Binder design review: a helical minibinder against a cupin domain-containing protein

The target is a cupin domain-containing protein from Alphaproteobacteria, and the sequence shown may be one domain of it. Cupins are built around a small beta-barrel.

Target sequence: MHVFATLTAALATLSLAACSHGLDKAPRPDRQTDPAADLQTAPRPVLKAMPQPDSGSNSGPTESPSPSTGPSLVRTPVEEAMFGQLLPGANVSFVYGGVGLGVPTAQVARLDAGVSFGRHIHTGDYHAVVIEGNFQHWEDGEPDQGPVMMAGSTFFQAGGVPHYDACLGPETCVVYVYFPVSADFEFVPAE

The site combines strand residues with nearby loops. The strands offer Leu86, Leu87, Val92, Phe94 and Tyr96. The loops contribute Val99, Leu101 and Val103, a stretch around Thr69 to Arg75, and the segment Phe185-Glu186-Phe187-Val188-Pro189. Most of this surface is nonpolar, with exposed backbone between the side chains and a negative charge at Glu186.

The binder is a 65-residue minibinder that meets the target with two helices. In the starting design, helix 1 placed Phe6, Ala10 and Tyr14 against the Val99 to Val103 loop. Helix 2 ran from Lys40 to Gln62 across the strands, with Trp44 and Phe47 near Phe185.

Starting binder: MSKEEFFERAKRMYKRKIKQLEKKIEEYEKSGDNDEKSKKEFEWAQFKKNLYKVSLRSLVGQFQR

Nothing here was measured in a lab: the structures are computed models, and each effect was judged from a structure prediction model's own score for the interface. Each design below is compared with the working design, meaning the best one so far.

1. The first substitution was W44N, on helix 2. If it was applied to the binder, binding was predicted to go up, and it was carried forward. Trp44 had packed against the target's Phe185, Glu186 and Phe187. Asn44 kept only the Phe187 packing but added hydrogen bonds to Glu186 and to the backbone of Phe187. Elsewhere, the binder's Tyr52 now packed on Val99, and Ser55 bonded to that residue's backbone. A small polar side chain probably suits this edge because it can pair with polar groups that tryptophan only covered.

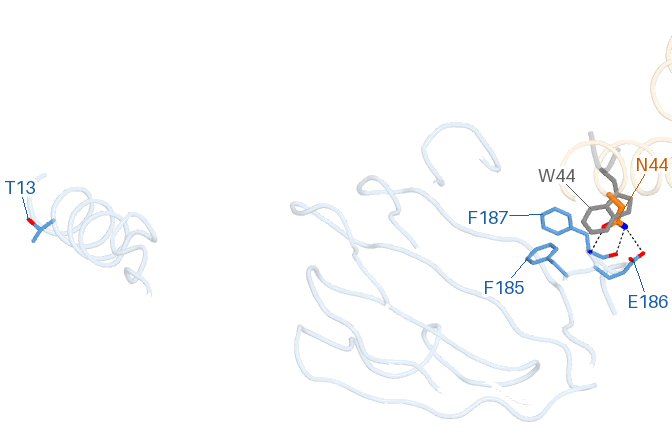
Close-up of W44N, with the old side chain in gray, the new one in orange and target residues, including Glu186 and Phe187, in blue. Here and below, any dashes link polar atoms that lie close in one sampled model; the text goes by what most predictions agree on, which may be fewer bonds.

2. The next design carried V54T, in the middle of helix 2. As a result of it, predicted affinity held, and the working design stayed as it was. Val54 had packed on the target's Gly84, Val92 and Phe94, and Thr54 touched the same three. The two side chains are close in size, which may be why the exchange made little difference.

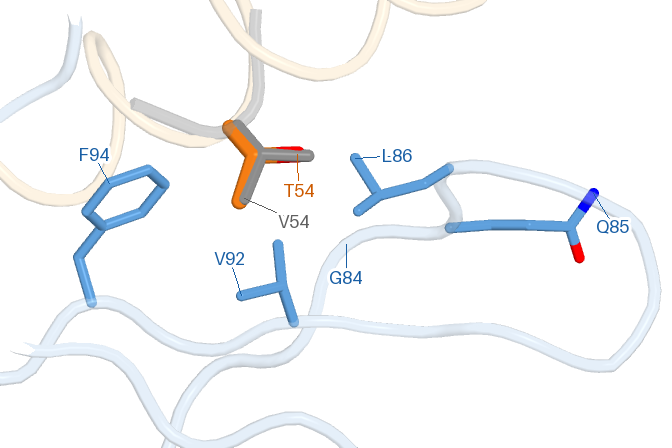
Close-up of V54T beside target residues Gly84, Val92 and Phe94.

3. Two helix 2 substitutions came together, F47D and F63H. For this pair, the model expected binding to fall a long way, and neither was kept. Phe47 had packed on the target's Leu86, Leu87, Phe117, Phe185 and Phe187; Asp47 kept only Leu87 and Phe187. Phe63 had rested on Thr69 and Gly70, while His63 made no steady contact. The binder also shifted, and contacts from its Lys3, Leu51 and Tyr52 were lost. A negative charge among such nonpolar residues is a likely contributor, but the pair cannot be split.

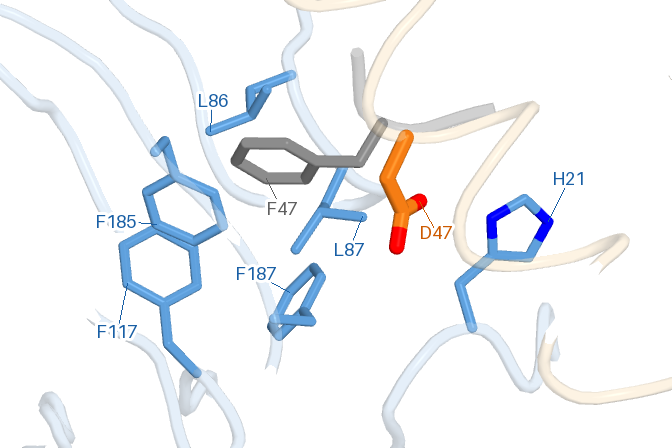
Close-up of F47D beside target residues Leu86, Leu87, Phe185 and Phe187.

4. N50M and Q62L were tried together, both on helix 2. Engineered into the working design, the pair preserved predicted binding, and it was not adopted. Asn50 had packed on Leu86 of the target and hydrogen-bonded to its backbone; Met50 kept the packing alone. Gln62 had packed on Tyr96 and bonded to the backbone of Gly97, whereas Leu62 packed on Val74. Two hydrogen bonds went without a predicted cost, perhaps because the new nonpolar contact made up for them.

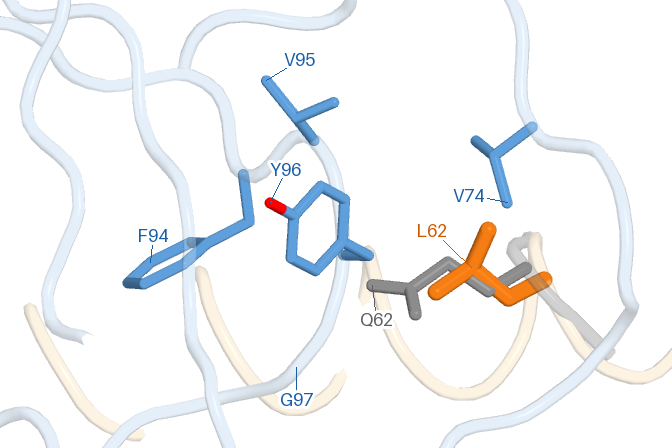
Close-up of Q62L beside target residues Val74, Tyr96 and Gly97.

5. This design joined K40L, at the start of helix 2, with R65Q, at the binder's C-terminal end. The variant's predicted grip on the target was tighter than before, and both substitutions were carried forward. Lys40 had packed only on the target's Phe187; Leu40 reached Phe187, Val188 and Pro189. Arg65 had no steady contact, while Gln65 hydrogen-bonded to the backbone of Arg75. Lys3 lost its packing on Thr69. Leucine is a natural match for that nonpolar segment, though the gain belongs to the pair and cannot be divided.

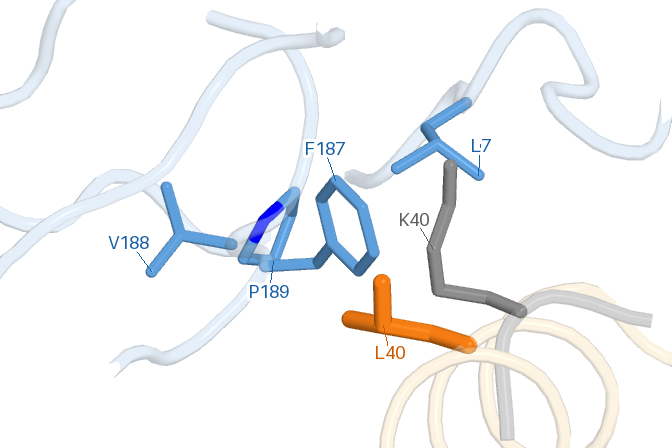
Close-up of K40L beside target residues Phe187, Val188 and Pro189.

6. M13F was a helix 1 substitution. If it was applied to the binder, binding was predicted to stay flat, so the working design did not change. Met13 had only grazed the target's Val99, Gly100 and Leu101. Phe13 packed more firmly on Gly100 and Leu101, but the binder's Ser55 stopped packing on Val99. The gain and the loss may have offset each other.

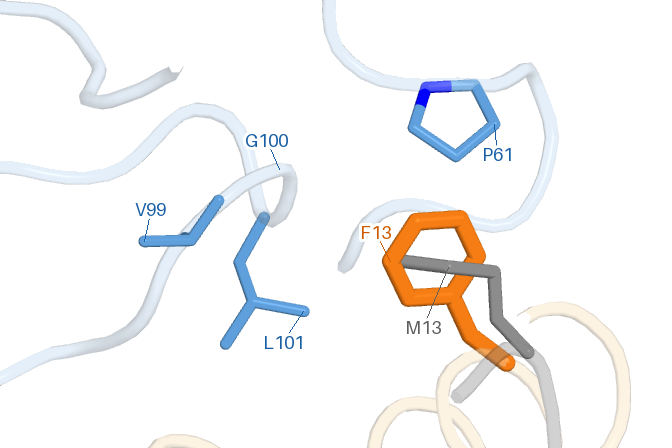
Close-up of M13F beside target residues Val99, Gly100 and Leu101.

7. K48F changed a charged position on helix 2. As a result of it, predicted affinity decreased, and the substitution was dropped. Lys48 had packed on the target's Glu186 and formed a salt bridge with it. Phe48 packed on Phe185 instead, and the binder's Asn44 lost its hydrogen bond to Glu186. The likely reason is that an aromatic ring cannot answer the glutamate's negative charge.

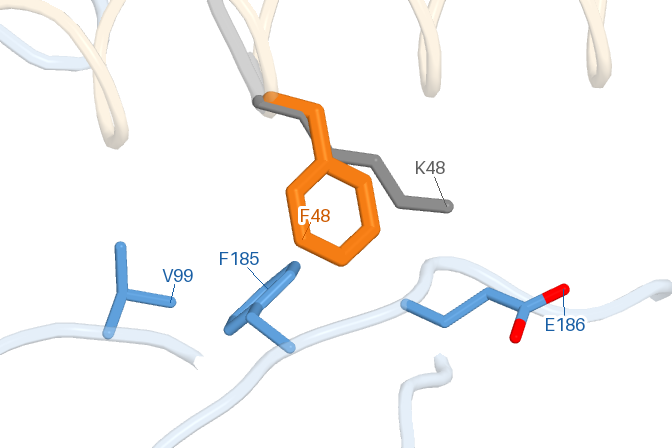
Close-up of K48F beside target residues Phe185 and Glu186.

8. K3R, near the start of helix 1, was paired with S55A on helix 2. For this pair, the model expected binding to hold, and the working design was retained. Lys3 had packed on the target's Gly70 and bonded to its backbone; Arg3 packed on Thr69. Ala55 still packed on Phe94 and Val99 but lost the hydrogen bond to the backbone of Val99. The binder's Ser58 also lost its bond to the backbone of Phe94, while Met1 and Phe6 picked up contacts with Pro61, Glu63 and Ser64. These new contacts may have balanced the lost bonds.

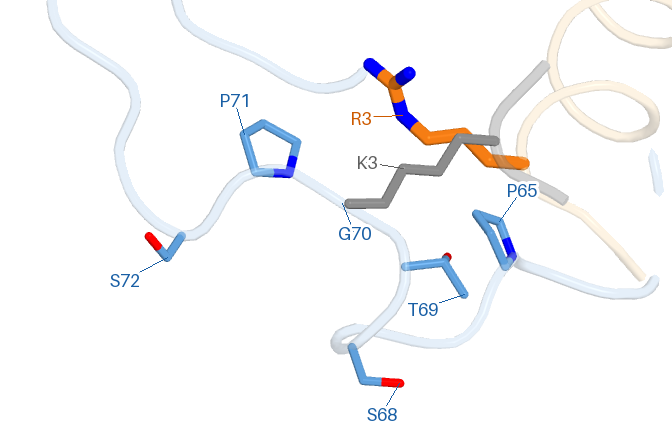
Close-up of K3R beside target residues Thr69 and Gly70.

9. K3R was then tested alone. Engineered into the working design, it preserved predicted binding, and it was not taken up. The lysine's packing and backbone hydrogen bond at Gly70 disappeared, leaving Arg3 just grazing the target's Pro67. Lysine and arginine carry the same positive charge, and the contact at Gly70 appears to matter little to the prediction.

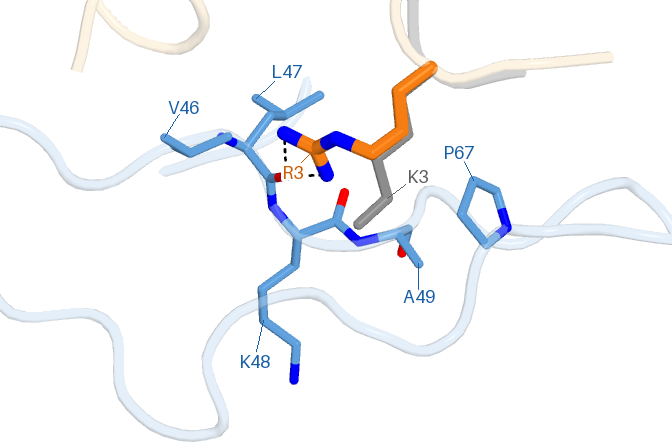
Close-up of K3R near target residue Pro67, with the old binder laid onto the new pose.

10. K3R returned with E26A, also on helix 1. The variant's predicted grip was no tighter or looser than before, and the working design stood. Arg3 made only light contact with the target's Gly70 and Pro71. Position 26 had no steady target contact as either glutamate or alanine, so little effect at the interface would be expected from it.

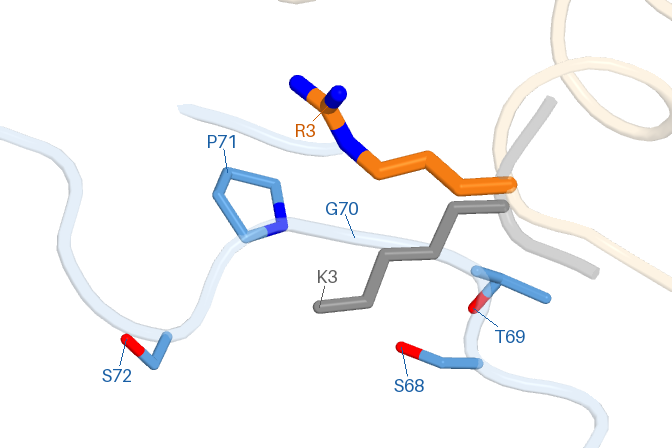
Close-up of K3R beside target residues Gly70 and Pro71.

11. V54T was tried again, now in a working design that included Leu40 and Gln65. If it was applied to the binder, binding was predicted to stay flat, and valine was kept. Both side chains packed on the target's Gly84, Val92 and Phe94. As before, their similar size is the simplest explanation.

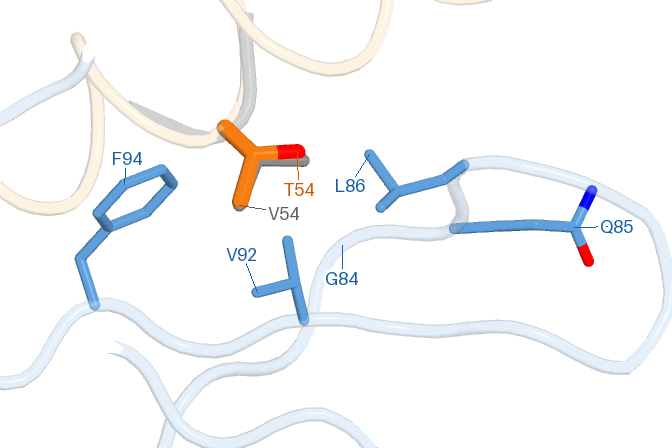
Close-up of V54T beside target residues Gly84, Val92 and Phe94, in the later working design.

12. L40Y and Q62E changed opposite ends of helix 2. As a result of the pair, predicted affinity decreased, and neither was kept. Tyr40 held the leucine's contacts with the target's Phe187, Val188 and Pro189 and added Val3. Glu62 lost the glutamine's contacts with Tyr96 and Gly97 and only skimmed Pro71. Asn44 lost its hydrogen bond to Glu186, Lys48 its packing there, and Ser58 its bond to the backbone of Phe94. The weakened contacts around Glu186 may have contributed, but the design does not show which substitution was responsible.

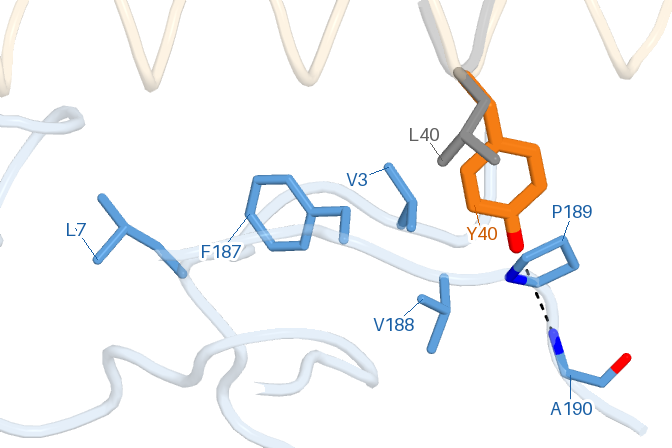
Close-up of L40Y beside target residues Val3, Phe187, Val188 and Pro189.

13. S58N sat on helix 2, facing the strands. For this substitution, the model expected binding to hold, and serine remained. Ser58 had packed on the target's Phe94 and hydrogen-bonded to its backbone. Asn58 kept both contacts, added a bond to the backbone of Met82 and packed on Ser93. The contacts do not explain why these additions brought no predicted gain.

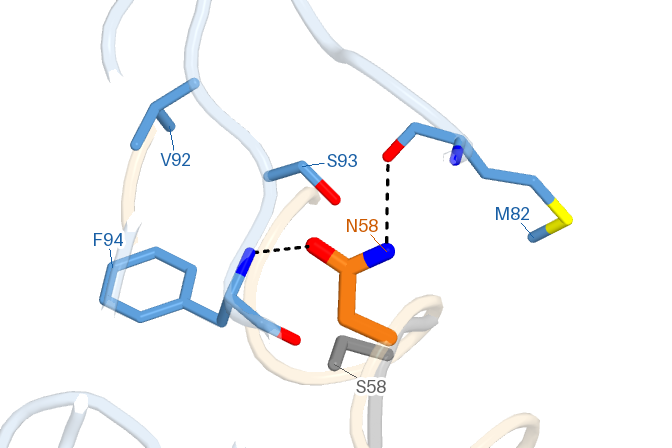
Close-up of S58N beside target residues Met82, Ser93 and Phe94.

14. F6W and A10V were made together on helix 1. Engineered into the working design, they preserved predicted binding and were not adopted. Phe6 had packed on the target's Thr69, Leu101 and Val103, but Trp6 kept only Leu101. Val10 packed on Leu101, as Ala10 had. Lys3 lost its packing on Gly70. All the side chains tried at these two positions are nonpolar, which may be enough for this loop.

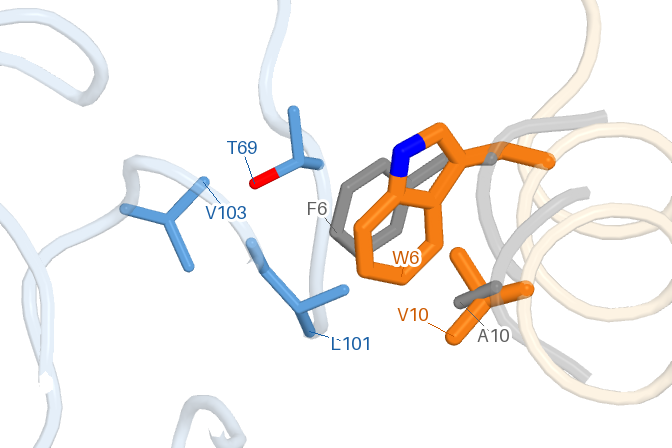
Close-up of F6W and A10V beside target residues Thr69, Leu101 and Val103.

15. L40I and F47I put isoleucine at two helix 2 positions. The variant's predicted grip was no tighter or looser than before, so neither was carried forward. Ile40 kept the target's Phe187 and Pro189 but lost Val188. Ile47 held all four of the phenylalanine's contacts: Leu86, Leu87, Phe185 and Phe187. Nearby contacts were reshuffled, with some gained and others lost. Keeping both positions nonpolar probably preserved the fit.

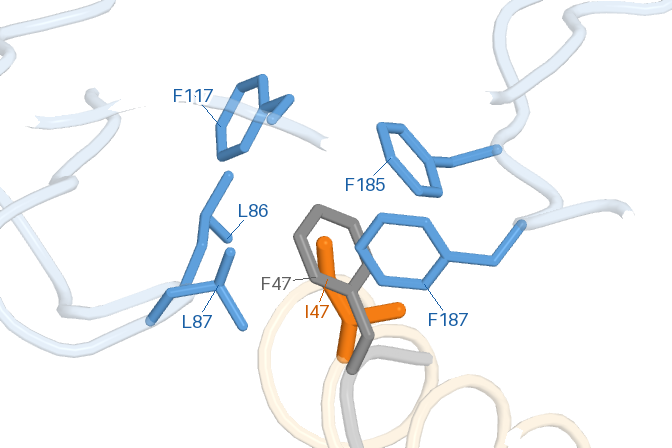
Close-up of F47I beside target residues Leu86, Leu87, Phe185 and Phe187.

16. Q62K placed a positive charge near the end of helix 2. If it was applied to the binder, binding was predicted to stay flat, and glutamine was kept. Gln62 had packed on the target's Tyr96 and bonded to the backbone of Gly97; Lys62 bonded to the backbone of Phe94 instead. Packing by Lys3 on Gly70 and by Ser58 on Phe94 was lost. One backbone bond replacing another may explain the even result.

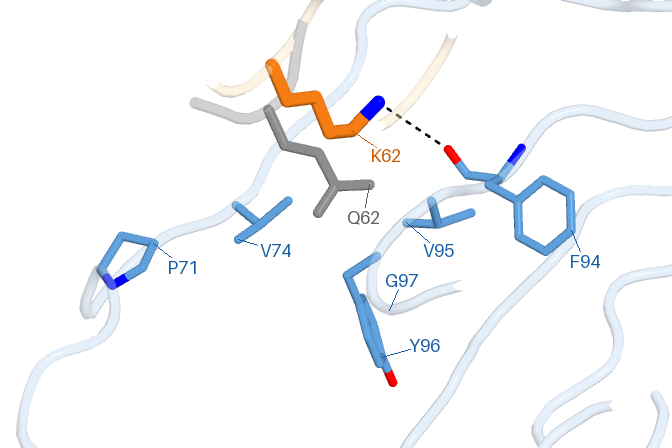
Close-up of Q62K beside target residues Phe94, Tyr96 and Gly97.

The best design overall was therefore the starting binder with W44N, K40L and R65Q. It was predicted to bind far better than the start, with a confidently modelled interface.

Final binder: MSKEEFFERAKRMYKRKIKQLEKKIEEYEKSGDNDEKSKLEFENAQFKKNLYKVSLRSLVGQFQQ

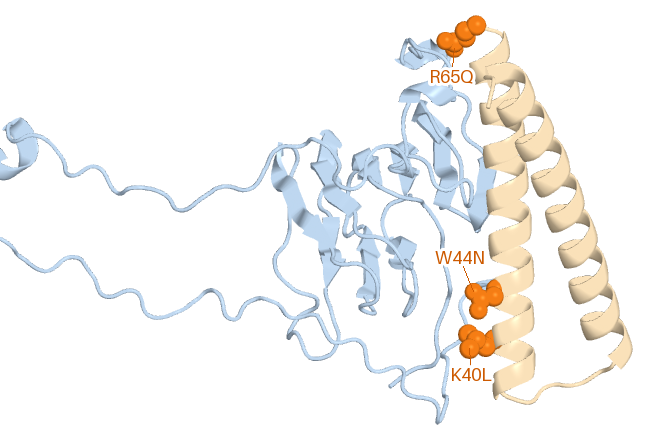
The whole final complex, with the target in pale blue, the binder in pale orange and the side chains that differ from the start as orange spheres.

What this target wants from a binder, as far as the predictions go, is a nonpolar helix face with polar groups placed at its edge. Position 47 favors a nonpolar side chain against Leu86, Leu87, Phe185 and Phe187: phenylalanine served well, and isoleucine held in a pair. Aspartate there should be avoided, although its large predicted loss was shared with F63H. Position 40 favors leucine against Phe187, Val188 and Pro189, with isoleucine also tolerated in a pair; tyrosine appeared only in a losing pair.

Around Glu186, the clearest preferences are asparagine at 44 rather than tryptophan, and lysine at 48 rather than phenylalanine, since each was tested alone. Glutamine at 65 is worth keeping, though its benefit was never separated from that of Leu40.

Other positions looked forgiving. Valine and threonine were interchangeable at 54, as were lysine and arginine at 3, and serine and asparagine at 58. Position 62 accepted lysine alone and leucine in a pair, while glutamate remains doubtful. The predictions also advise against counting contacts: several substitutions added them without any expected gain in binding.